Biochemist: The target is quinol monooxygenase from Actinomycetes: MATIVSATWIAIEGHEGTVAESLQSLVEATHAEPGNLVYEVYVDDAEPRVFRIFEKYVDDDAFQAHIDSPHFSEYGTLGAIPHLEGRERRTFRAL

The starting antibody Fv, numbered sequentially along each chain (H: heavy, L: light, target residues unprefixed), is: VH: EVQLVESGGGLVQPGRSLRLSCAASGFTFSENPMHWVRQAPGKGLEWVSGIGASGKRIDYADSVKGRFTISRDNAKNSLYLQMNSLRAEDTALYYCAKLSFEKGPSLSITFYWGQGTLVTVSS VL: DIQMTQSPSSLSASVGDRVTITCRASQSIDNDLNWFQHKPGKAPKLLIYGASSLQSGVPSRFSGSGSGTDFTLTISSLQPEDFATYYCQQDFNFLRWTFGQGTKLEIK

This is the structural model for those sequences.
Amino acid sequence: MATIVSATWIAIEGHEGTVAESLQSLVEATHAEPGNLVYEVYVDDAEPRVFRIFEKYVDDDAFQAHIDSPHFSEYGTLGAIPHLEGRERRTFRAL
Amino acid sequence: EVQLVESGGGLVQPGRSLRLSCAASGFTFSENPMHWVRQAPGKGLEWVSGIGASGKRIDYADSVKGRFTISRDNAKNSLYLQMNSLRAEDTALYYCAKLSFEKGPSLSITFYWGQGTLVTVSS
Amino acid sequence: DIQMTQSPSSLSASVGDRVTITCRASQSIDNDLNWFQHKPGKAPKLLIYGASSLQSGVPSRFSGSGSGTDFTLTISSLQPEDFATYYCQQDFNFLRWTFGQGTKLEIK
């Protein structure tokens, strides 16, 4: 039913600030999506290049709408992704 | 102009070691993750190892883990592959490679490859 | 590890034929799937990036489709210079790449 996502983005050393700025904009825009329930980004205290992203959507279609959104294109695809050297993503379902 | 030039290949006996180098130019090497890819005779492309821009993040294919070590020297714009305990199945053309992003209305991707250096492991 | 299973391993076709090559990922990689052409003695040549985006300078007879786990490369009208081996490759997590085992295309 709900689509739960845990993602890790790892910035190229020295690109942490660019990734963080893009993620801040992405958080703001994602919260406006009707199908987004949670979108929270944290930076690792010991490793400022590591960003953890916790996401929850009403269903798989809402998650796909997030990925297809203009703000994901602007802040995710164009803003952050060229500055990464690591990415992991896992999906979950609620018990 | 991006250039990647591999060197250090040759004929070596099983169980011996060899060190490959890749000289990089035409881009900011220290901001770019780098990769080794190989192709054995009559076989497909096989990713061997990748290394993050600062050298802190490293990963290996299972087939070489524990025997090969990737490293980089950002002051010399050089990528290395130390190959220990070589086996006949390590015989291949070894490429140095990188992924590049180019921005425009949408994000585009380019790959750069060296010409490869041949490693032959044979008694 | 994300595994890439490519099909078929080889095929023969005539000039002018439409050919398709498929690639399956062991888990979703969104559209982070690239297609390469590789000829002996040369570096691999990128044809399609992001599952469906045609690389600059690549003929429009090449096209890619798919997302998630199932991807297809299509050559709409085969030409003599298209004799090569074709690979799919994923770069979803950037530091680790995975290639399919390749498809050898032979022109009759």
């Amino acid at each position: 039913m709900a689509t739960i996502v845990s993602a890790t983005w790892i910035a190229i050393e020295g690109h942490e600030g660019t990734v963080a700025e893009s993620l801040q904009s992405l958080v703001e825009a994602t919260h406006a999506e009707p199908g987004n329930l949670v979108y929270e980004v944290y930076v690792d205290d010991a490793e400022p290049r590591v960003f953890r992203i916790f996401e929850k959507y009403v269903d798989d279609d809402a998650f796909q709408a997030h990925i297809d959104s203009p703000h994901f294109s602007e802040y995710g695809t164009l803003g952050a992704i060229p500055h990464l050297e690591g990415r992991e993503r896992r999906t979950f379902r609620a018990l | 102009e991006v250039q990647l030039v591999e060197s250090g290949g040759g004929l070596v006996q099983p169980g011996r070691s060899l060190r490959l180098s890749c000289a990089a130019s035409g881009f900011t090497f220290s901001e770019n993750p780098m990769h080794w890819v190989r192709q054995a005779p009559g076989k497909g492309l096989e990713w061997v190892s990748g290394i993050g821009a600062s050298g802190k993040r490293i990963d290996y294919a299972d087939s070489v883990k524990g025997r090969f070590t990737i490293s980089r020297d950002n002051a010399k714009n050089s990528l290395y592959l130390q190959m220990n305990s070589l086996r006949a199945e390590d015989t291949a053309l070894y490429y140095c490679a990188k992924l590049s992003f180019e921005k425009g209305p949408s994000l585009s991707i380019t790959f750069y490859w060296g010409q490869g250096t041949l490693v032959t492991v044979s008694s | 590890d994300i595994q890439m299973t490519q099909s078929p391993s080889s095929l023969s076709a005539s000039v002018g034929d439409r050919v398709t090559i498929t690639c399956r990922a062991s888990q979703s990689i969104d559209n982070d799937l690239n297609w390469f052409q590789h000829k002996p003695g040369k570096a691999p040549k990128l044809l399609i990036y992001g599952a469906s985006s045609l690389q600059s300078g690549v003929p429009s007879r090449f096209s890619g489709s798919g997302s998630g786990t199932d991807f297809t490369l299509t050559i709409s009208s085969l030409q003599p210079e298209d004799f090569a081996t074709y690979y799919c490759q994923q770069d979803f997590n950037f530091l680790r790449w995975t290639f399919g085992q390749g498809t050898k295309l032979e022109i009759k």

Structural biologist: All structures and binding effects here are computed, not measured, and may be mistaken.

Biochemist: The first variant changes L:aspartate 30 to histidine and L:aspartate 32 to glycine. The aspartates form salt bridges with the target's Arg89 and Arg87, respectively. Should this pair be avoided?

Structural biologist: Yes, predicted binding drops sharply, and no reliable bound structure emerges. Removing both negative charges beside two arginines is the likely cause.

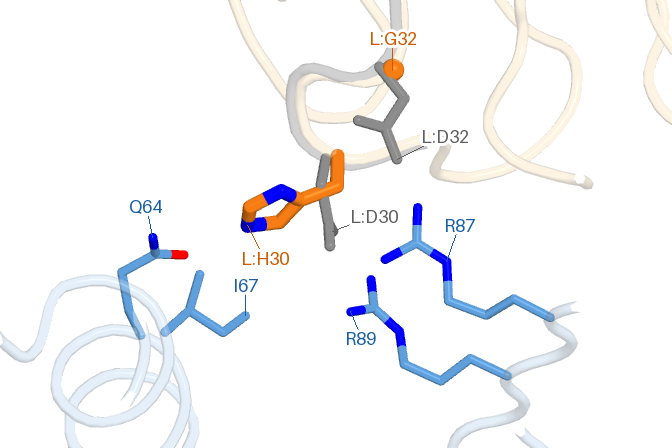
L:Asp30 to histidine and L:Asp32 to glycine are overlaid on the earlier pose near Arg87 and Arg89, with old side chains gray, new ones orange and target residues blue. Only one of the repeated predictions is pictured each time, with dashes for its possible hydrogen bonds; the text goes by what most predictions agree on, which may be fewer bonds.

Biochemist: Evaluate H:glycine 52 to lysine with H:leucine 107 to glutamate. The glycine grazes Glu85, and the leucine rests against Thr77, Leu78 and Pro82.

Structural biologist: Predicted affinity decreases greatly, leaving the binder's placement uncertain. Glutamate probably suits that largely nonpolar patch poorly, and lysine may not fit where glycine sits.

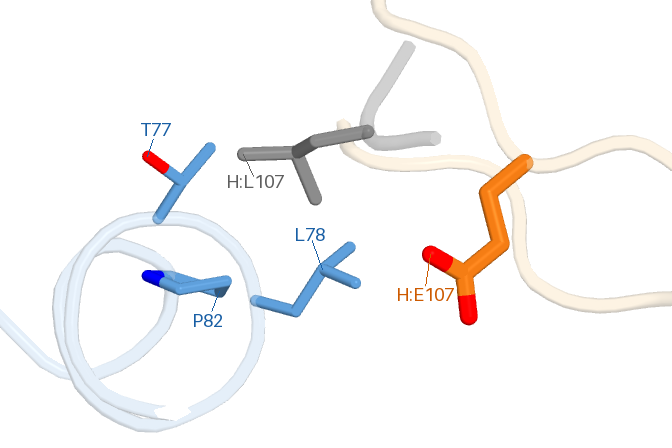
H:Leu107 to glutamate is overlaid on the earlier pose beside Thr77, Leu78 and Pro82.

Biochemist: Is binding lower or higher after H:serine 106 to threonine and L:asparagine 93 to leucine? The serine brushes Leu78, while the asparagine skims Glu85, Gly86 and Arg87.

Structural biologist: Much lower, by prediction, with no trustworthy complex. Such light original contacts don't explain so large a loss.

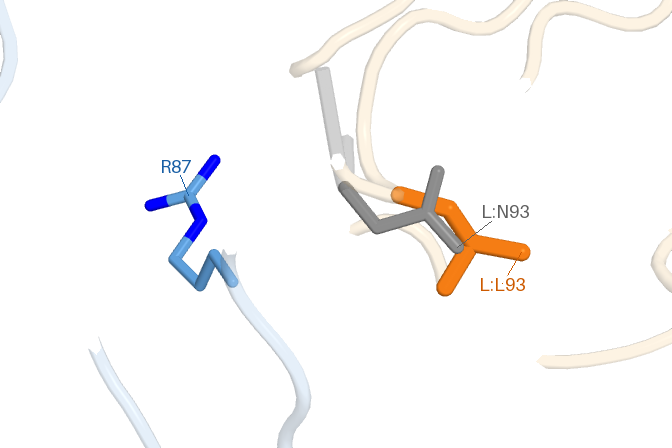
L:Asn93 to leucine is superimposed on the earlier pose near Arg87.

Biochemist: Should we avoid H:leucine 107 to proline with L:phenylalanine 94 to tyrosine? The leucine covers Thr77, Leu78 and Pro82; the phenylalanine lies across Ile81 and Leu84 through Arg87.

Structural biologist: Yes, modelled binding falls steeply, and the arrangement is unresolved. Proline may distort the third heavy-chain loop, or tyrosine's hydroxyl may fit badly.

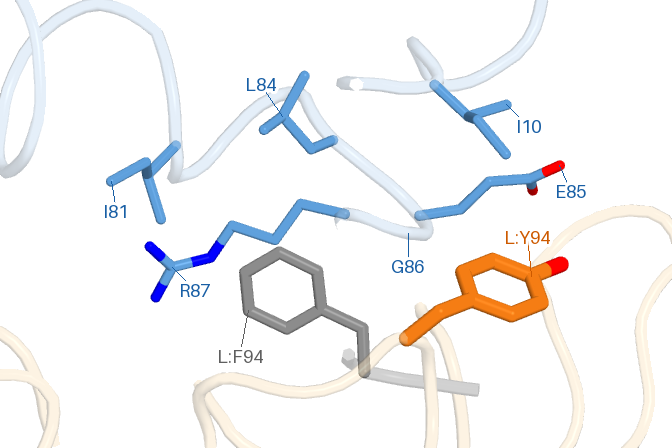
L:Phe94 to tyrosine is shown with Ile10, Ile81 and Leu84 through Arg87.

Biochemist: Assess H:serine 54 to isoleucine with L:aspartate 30 to alanine. The serine hydrogen-bonds to Glu13, and the aspartate pairs with Arg89.

Structural biologist: Computed affinity decreases heavily, without a dependable pose. Neither new side chain can make those polar interactions, which plausibly accounts for it.

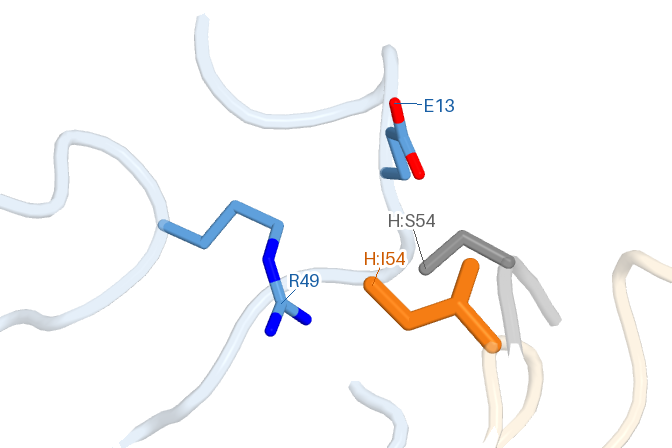
H:Ser54 to isoleucine appears beside Glu13 and Arg49.

Biochemist: Next come H:phenylalanine 101 to isoleucine, L:serine 28 to asparagine and L:phenylalanine 94 to arginine. H:Phe101 contacts Ile81 and Pro82, L:Ser28 grazes Arg89, and L:Phe94 spans Ile81 and Leu84 through Arg87. Lower or higher?

Structural biologist: Predicted binding is higher, so this replaces the start as the working design. H:Ile101 keeps Pro82, L:Asn28 still grazes Arg89, and L:Arg94 lies against Glu85. L:Asp30 adds a salt bridge to Arg87, while L:Phe92 loses its backbone hydrogen bond there. Arginine may complement the acidic Glu85, though no substitution can be credited alone.

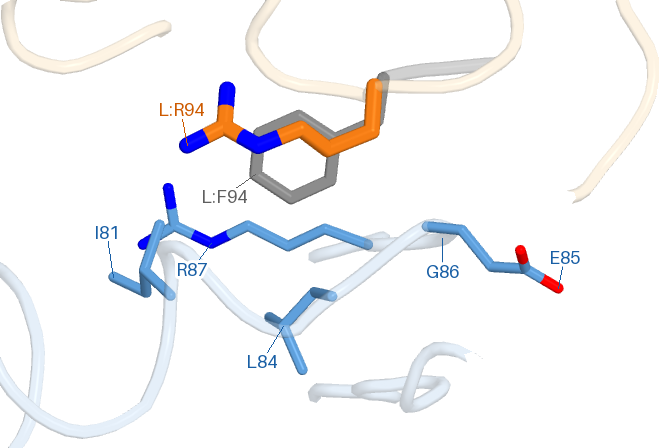
L:Phe94 to arginine is drawn with Ile81 and Leu84 through Arg87.

Biochemist: Should H:glycine 52 to serine with L:leucine 95 to methionine be avoided? Both original residues only just reach Glu85.

Structural biologist: Yes, expected binding drops. Both replacements remain marginal to Glu85, but H:Ala53 loses its backbone hydrogen bond to it, and H:Ser54 lets go of Glu13. A side chain at H:52 may shift this loop.

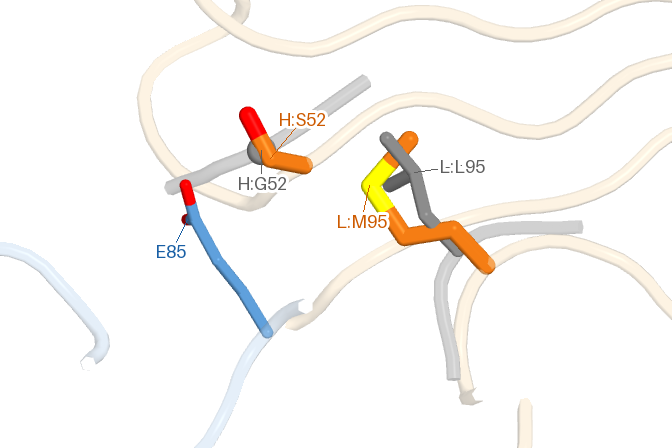
L:Leu95 to methionine and H:Gly52 to serine are shown around Glu85.

Biochemist: Evaluate H:glycine 52 to aspartate, H:serine 54 to alanine and L:asparagine 28 to alanine. The serine bonds to Glu13; the glycine and asparagine lightly touch Glu85 and Arg89, respectively.

Structural biologist: Predicted affinity decreases sharply. H:Asp52 presses a negative charge against Glu85, H:Ala54 loses the hydrogen bond to Glu13, and L:Ala28 still brushes Arg89. Repulsion and the missing bond probably add up.

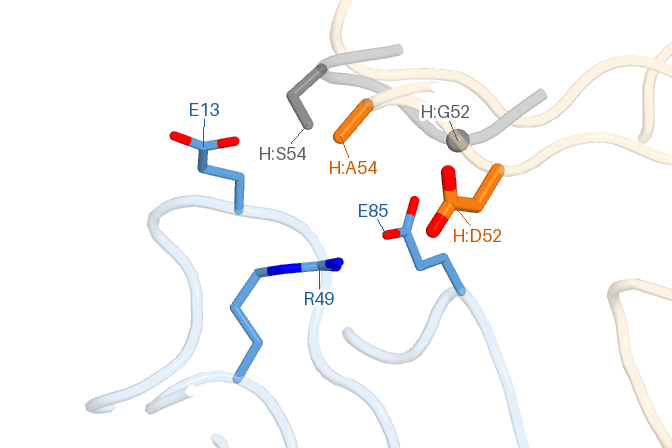
H:Gly52 to aspartate and H:Ser54 to alanine appear with Glu13, Arg49 and Glu85.

Biochemist: Is binding lower or higher after H:leucine 107 to phenylalanine and L:aspartate 30 to serine? The leucine now contacts Thr77 and Leu78, and the aspartate bridges Arg87 and Arg89.

Structural biologist: Neither; it is predicted to be essentially the same, so the working design stays. H:Phe107 meets Leu78 and Pro82, while L:Ser30 contacts Phe72 and hydrogen-bonds to Arg89. Elsewhere, L:Asn28 gains a backbone bond to Arg89 and H:Lys103 loses its bond to His83, among other shifts. Gains and losses seem to cancel, so the charge at L:30 looks dispensable here.

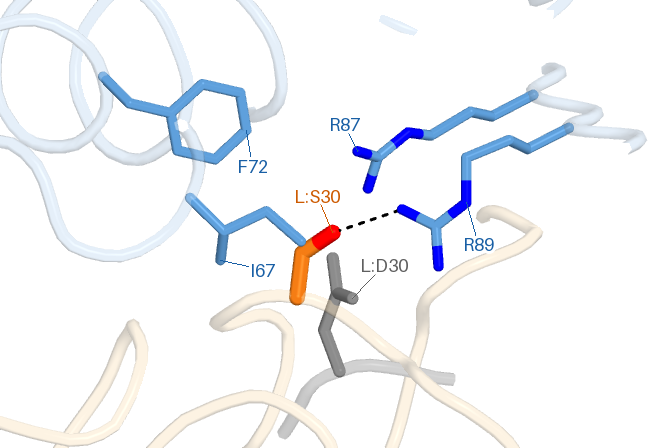
L:Asp30 to serine is shown among Ile67, Phe72, Arg87 and Arg89.

Biochemist: Should we avoid H:lysine 103 to serine with H:leucine 107 to phenylalanine? The lysine lies along Pro82 and His83, hydrogen-bonding to the latter; the leucine touches Thr77 and Leu78.

Structural biologist: Yes, computed binding drops. H:Phe107 again meets Leu78 and Pro82, but H:Ser103 makes no lasting contact. Serine is probably too short, although that substitution isn't isolated.

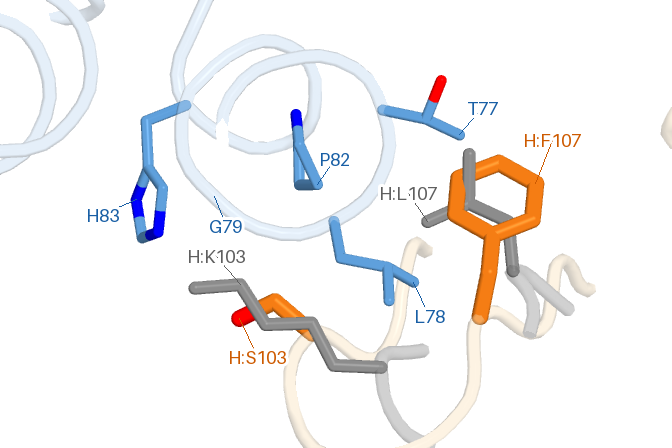
H:Leu107 to phenylalanine and H:Lys103 to serine appear near Thr77, Leu78, Pro82 and His83.

Biochemist: Assess H:isoleucine 101 to valine, L:aspartate 30 to proline and L:arginine 94 to tyrosine. In order, the originals contact Pro82, both Arg87 and Arg89, and Glu85.

Structural biologist: Modelled affinity decreases greatly, and the binder has no convincing placement. Two charges that complement the target disappear together, and proline may also strain its loop.

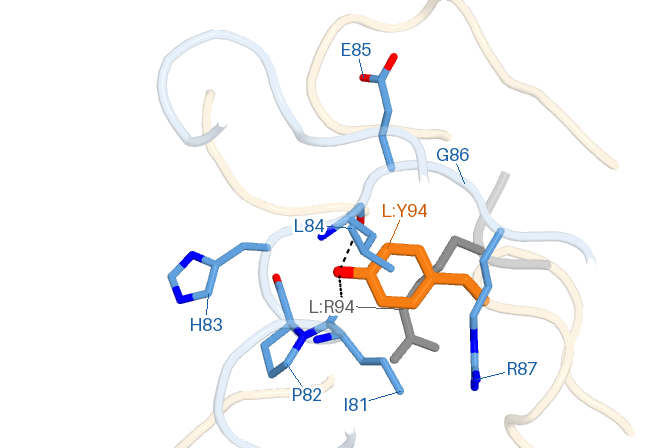
L:Arg94 to tyrosine is drawn alongside Ile81 through Arg87.

Biochemist: Is binding lower or higher with H:lysine 56 to leucine and L:phenylalanine 92 to tyrosine? The lysine skims Glu13 and Arg49; the phenylalanine rests on Arg87 and Arg89.

Structural biologist: Far lower, in the prediction. H:Leu56 finds no stable contact, and L:Tyr92 keeps Arg87 but trades packing for a hydrogen bond at Arg89. H:Leu107 leaves Leu78, and hydrogen bonds vanish between H:Lys103 and His83 and between the backbones of L:Asn93 and Arg87. Accommodating the hydroxyl might displace the wider interface, but the leucine could contribute too.

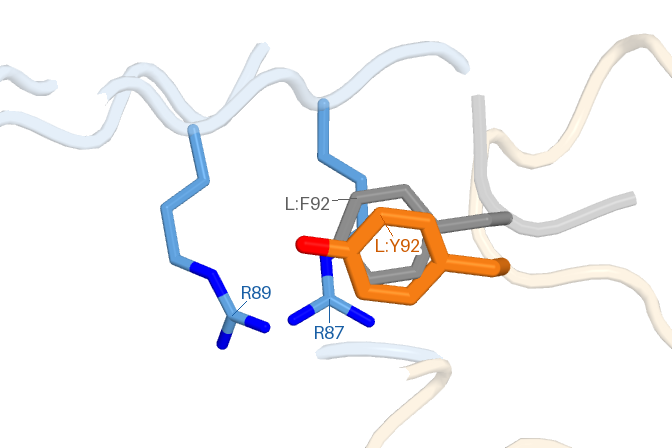
L:Phe92 to tyrosine is shown with Arg87 and Arg89.

Biochemist: Should H:lysine 56 to serine with L:aspartate 32 to asparagine be avoided? The lysine skims Glu13 and Arg49, and the aspartate forms a salt bridge with Arg87.

Structural biologist: No, the pair boosts predicted binding and enters the working design. H:Ser56 hydrogen-bonds to Arg49, whereas L:Asn32 only grazes Arg87. Replacing a positive charge near Arg49 with a bonding partner plausibly outweighs the lost salt bridge.

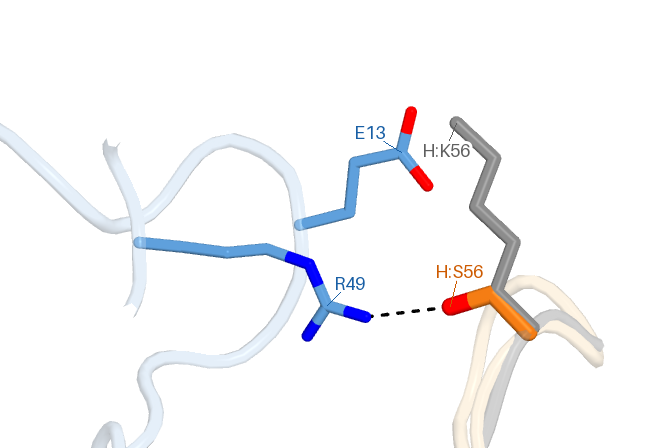
H:Lys56 to serine appears beside Glu13 and Arg49.

Biochemist: Evaluate H:glutamate 31 to leucine, H:serine 54 to histidine and H:lysine 103 to isoleucine. The glutamate brushes Ile12, the serine bonds to Glu13, and the lysine contacts Pro82 and bonds to His83.

Structural biologist: Expected affinity decreases steeply, with no reliable complex to inspect. Isoleucine cannot reproduce the lysine's side-chain hydrogen bond, and histidine may be too bulky beside Glu13.

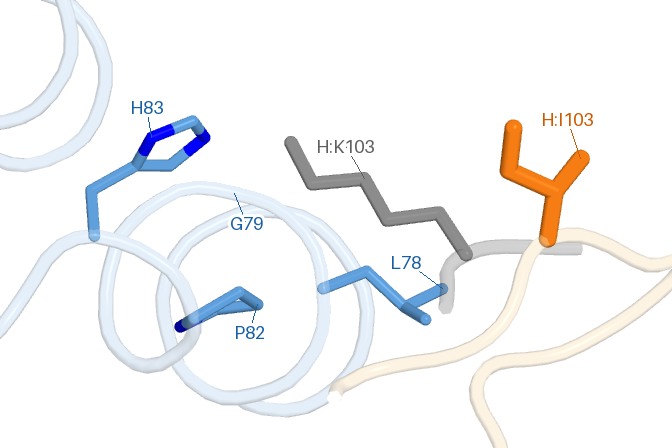
H:Lys103 to isoleucine is overlaid on the earlier pose near Leu78, Gly79, Pro82 and His83.

Biochemist: Consider three reversions: H:serine 56 to lysine, H:isoleucine 101 to phenylalanine and L:arginine 94 to phenylalanine. The serine bonds to Arg49 and the isoleucine touches Pro82. The arginine now contacts Leu84 and Glu85 and hydrogen-bonds to Ile81's backbone. Lower or higher?

Structural biologist: Predicted binding is lower. Both phenylalanines regain their broader packing, and L:Asn32 and the L:Phe92 backbone bond to Arg87. However, the bonds to Arg49 and Ile81 go, as does the one from H:Ser54 to Glu13. Those polar contacts seem worth more than what replaces them.

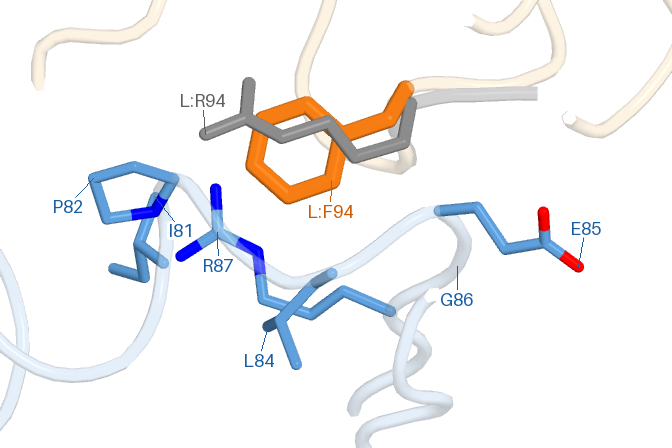
L:Arg94 to phenylalanine is drawn with Ile81, Pro82 and Leu84 through Arg87.

Biochemist: Should we avoid H:alanine 53 to leucine with H:serine 56 to isoleucine? The alanine's backbone hydrogen-bonds to Glu85, and the serine to Arg49.

Structural biologist: Yes, modelled binding drops greatly, and the pose becomes uncertain. Isoleucine lacks a hydroxyl for Arg49, and leucine may crowd the loop against Glu85.

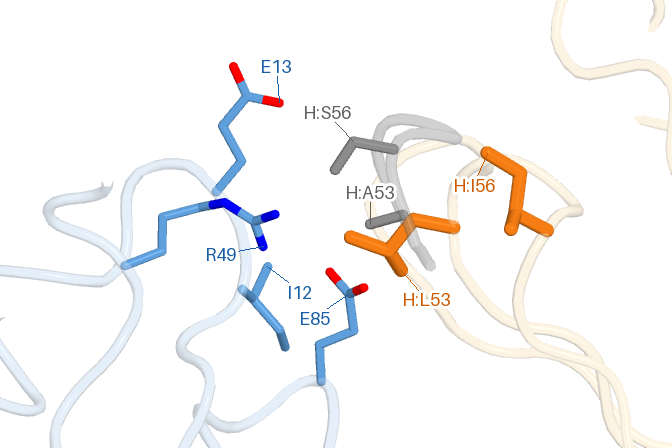
H:Ala53 to leucine and H:Ser56 to isoleucine appear with Ile12, Glu13, Arg49 and Glu85.

Biochemist: Which design comes out best overall?

Structural biologist: The one carrying H:Ser56, H:Ile101, L:Asn28, L:Asn32 and L:Arg94. It has a confidently modelled interface and is predicted to bind better than the start. Its sequence is: VH: EVQLVESGGGLVQPGRSLRLSCAASGFTFSENPMHWVRQAPGKGLEWVSGIGASGSRIDYADSVKGRFTISRDNAKNSLYLQMNSLRAEDTALYYCAKLSIEKGPSLSITFYWGQGTLVTVSS VL: DIQMTQSPSSLSASVGDRVTITCRASQNIDNNLNWFQHKPGKAPKLLIYGASSLQSGVPSRFSGSGSGTDFTLTISSLQPEDFATYYCQQDFNRLRWTFGQGTKLEIK

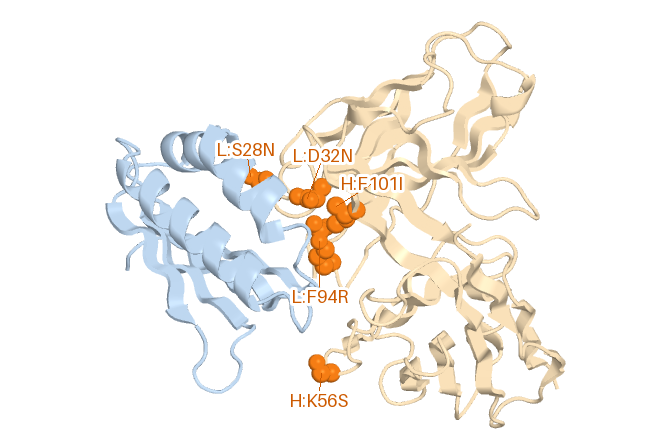
The whole final complex shows the target in pale blue and the binder in pale orange, with side chains that differ from the start as orange spheres.

Biochemist: What does this target want from a binder?

Structural biologist: Since the substitutions come in groups, individual preferences are inferences. The predictions favor small residues in the second heavy-chain loop: H:Gly52 and H:Ala53 by Glu85, and hydrogen-bonding H:Ser54 and H:Ser56 for Glu13 and Arg49. H:Pro33 and H:Arg57 also cover Glu85, though neither is varied.

From Thr77 to His83, they favor nonpolar side chains at H:101 and H:107, plus the long, polar-tipped H:Lys103. On the light chain, they favor L:Arg94 reaching Ile81 and Glu85, L:Asn93 bonding to Arg87's backbone, L:Phe92 against Arg87 through Arg89, and an acidic or small hydrogen-bonding residue at L:30 for Arg89.

They disfavor variants that add a side chain at H:52, put bulky residues at H:53, H:54 or H:56, shorten H:Lys103, place glutamate or proline at H:107, introduce tyrosine at L:92 or L:94, or remove both light-chain aspartates facing the target's arginines.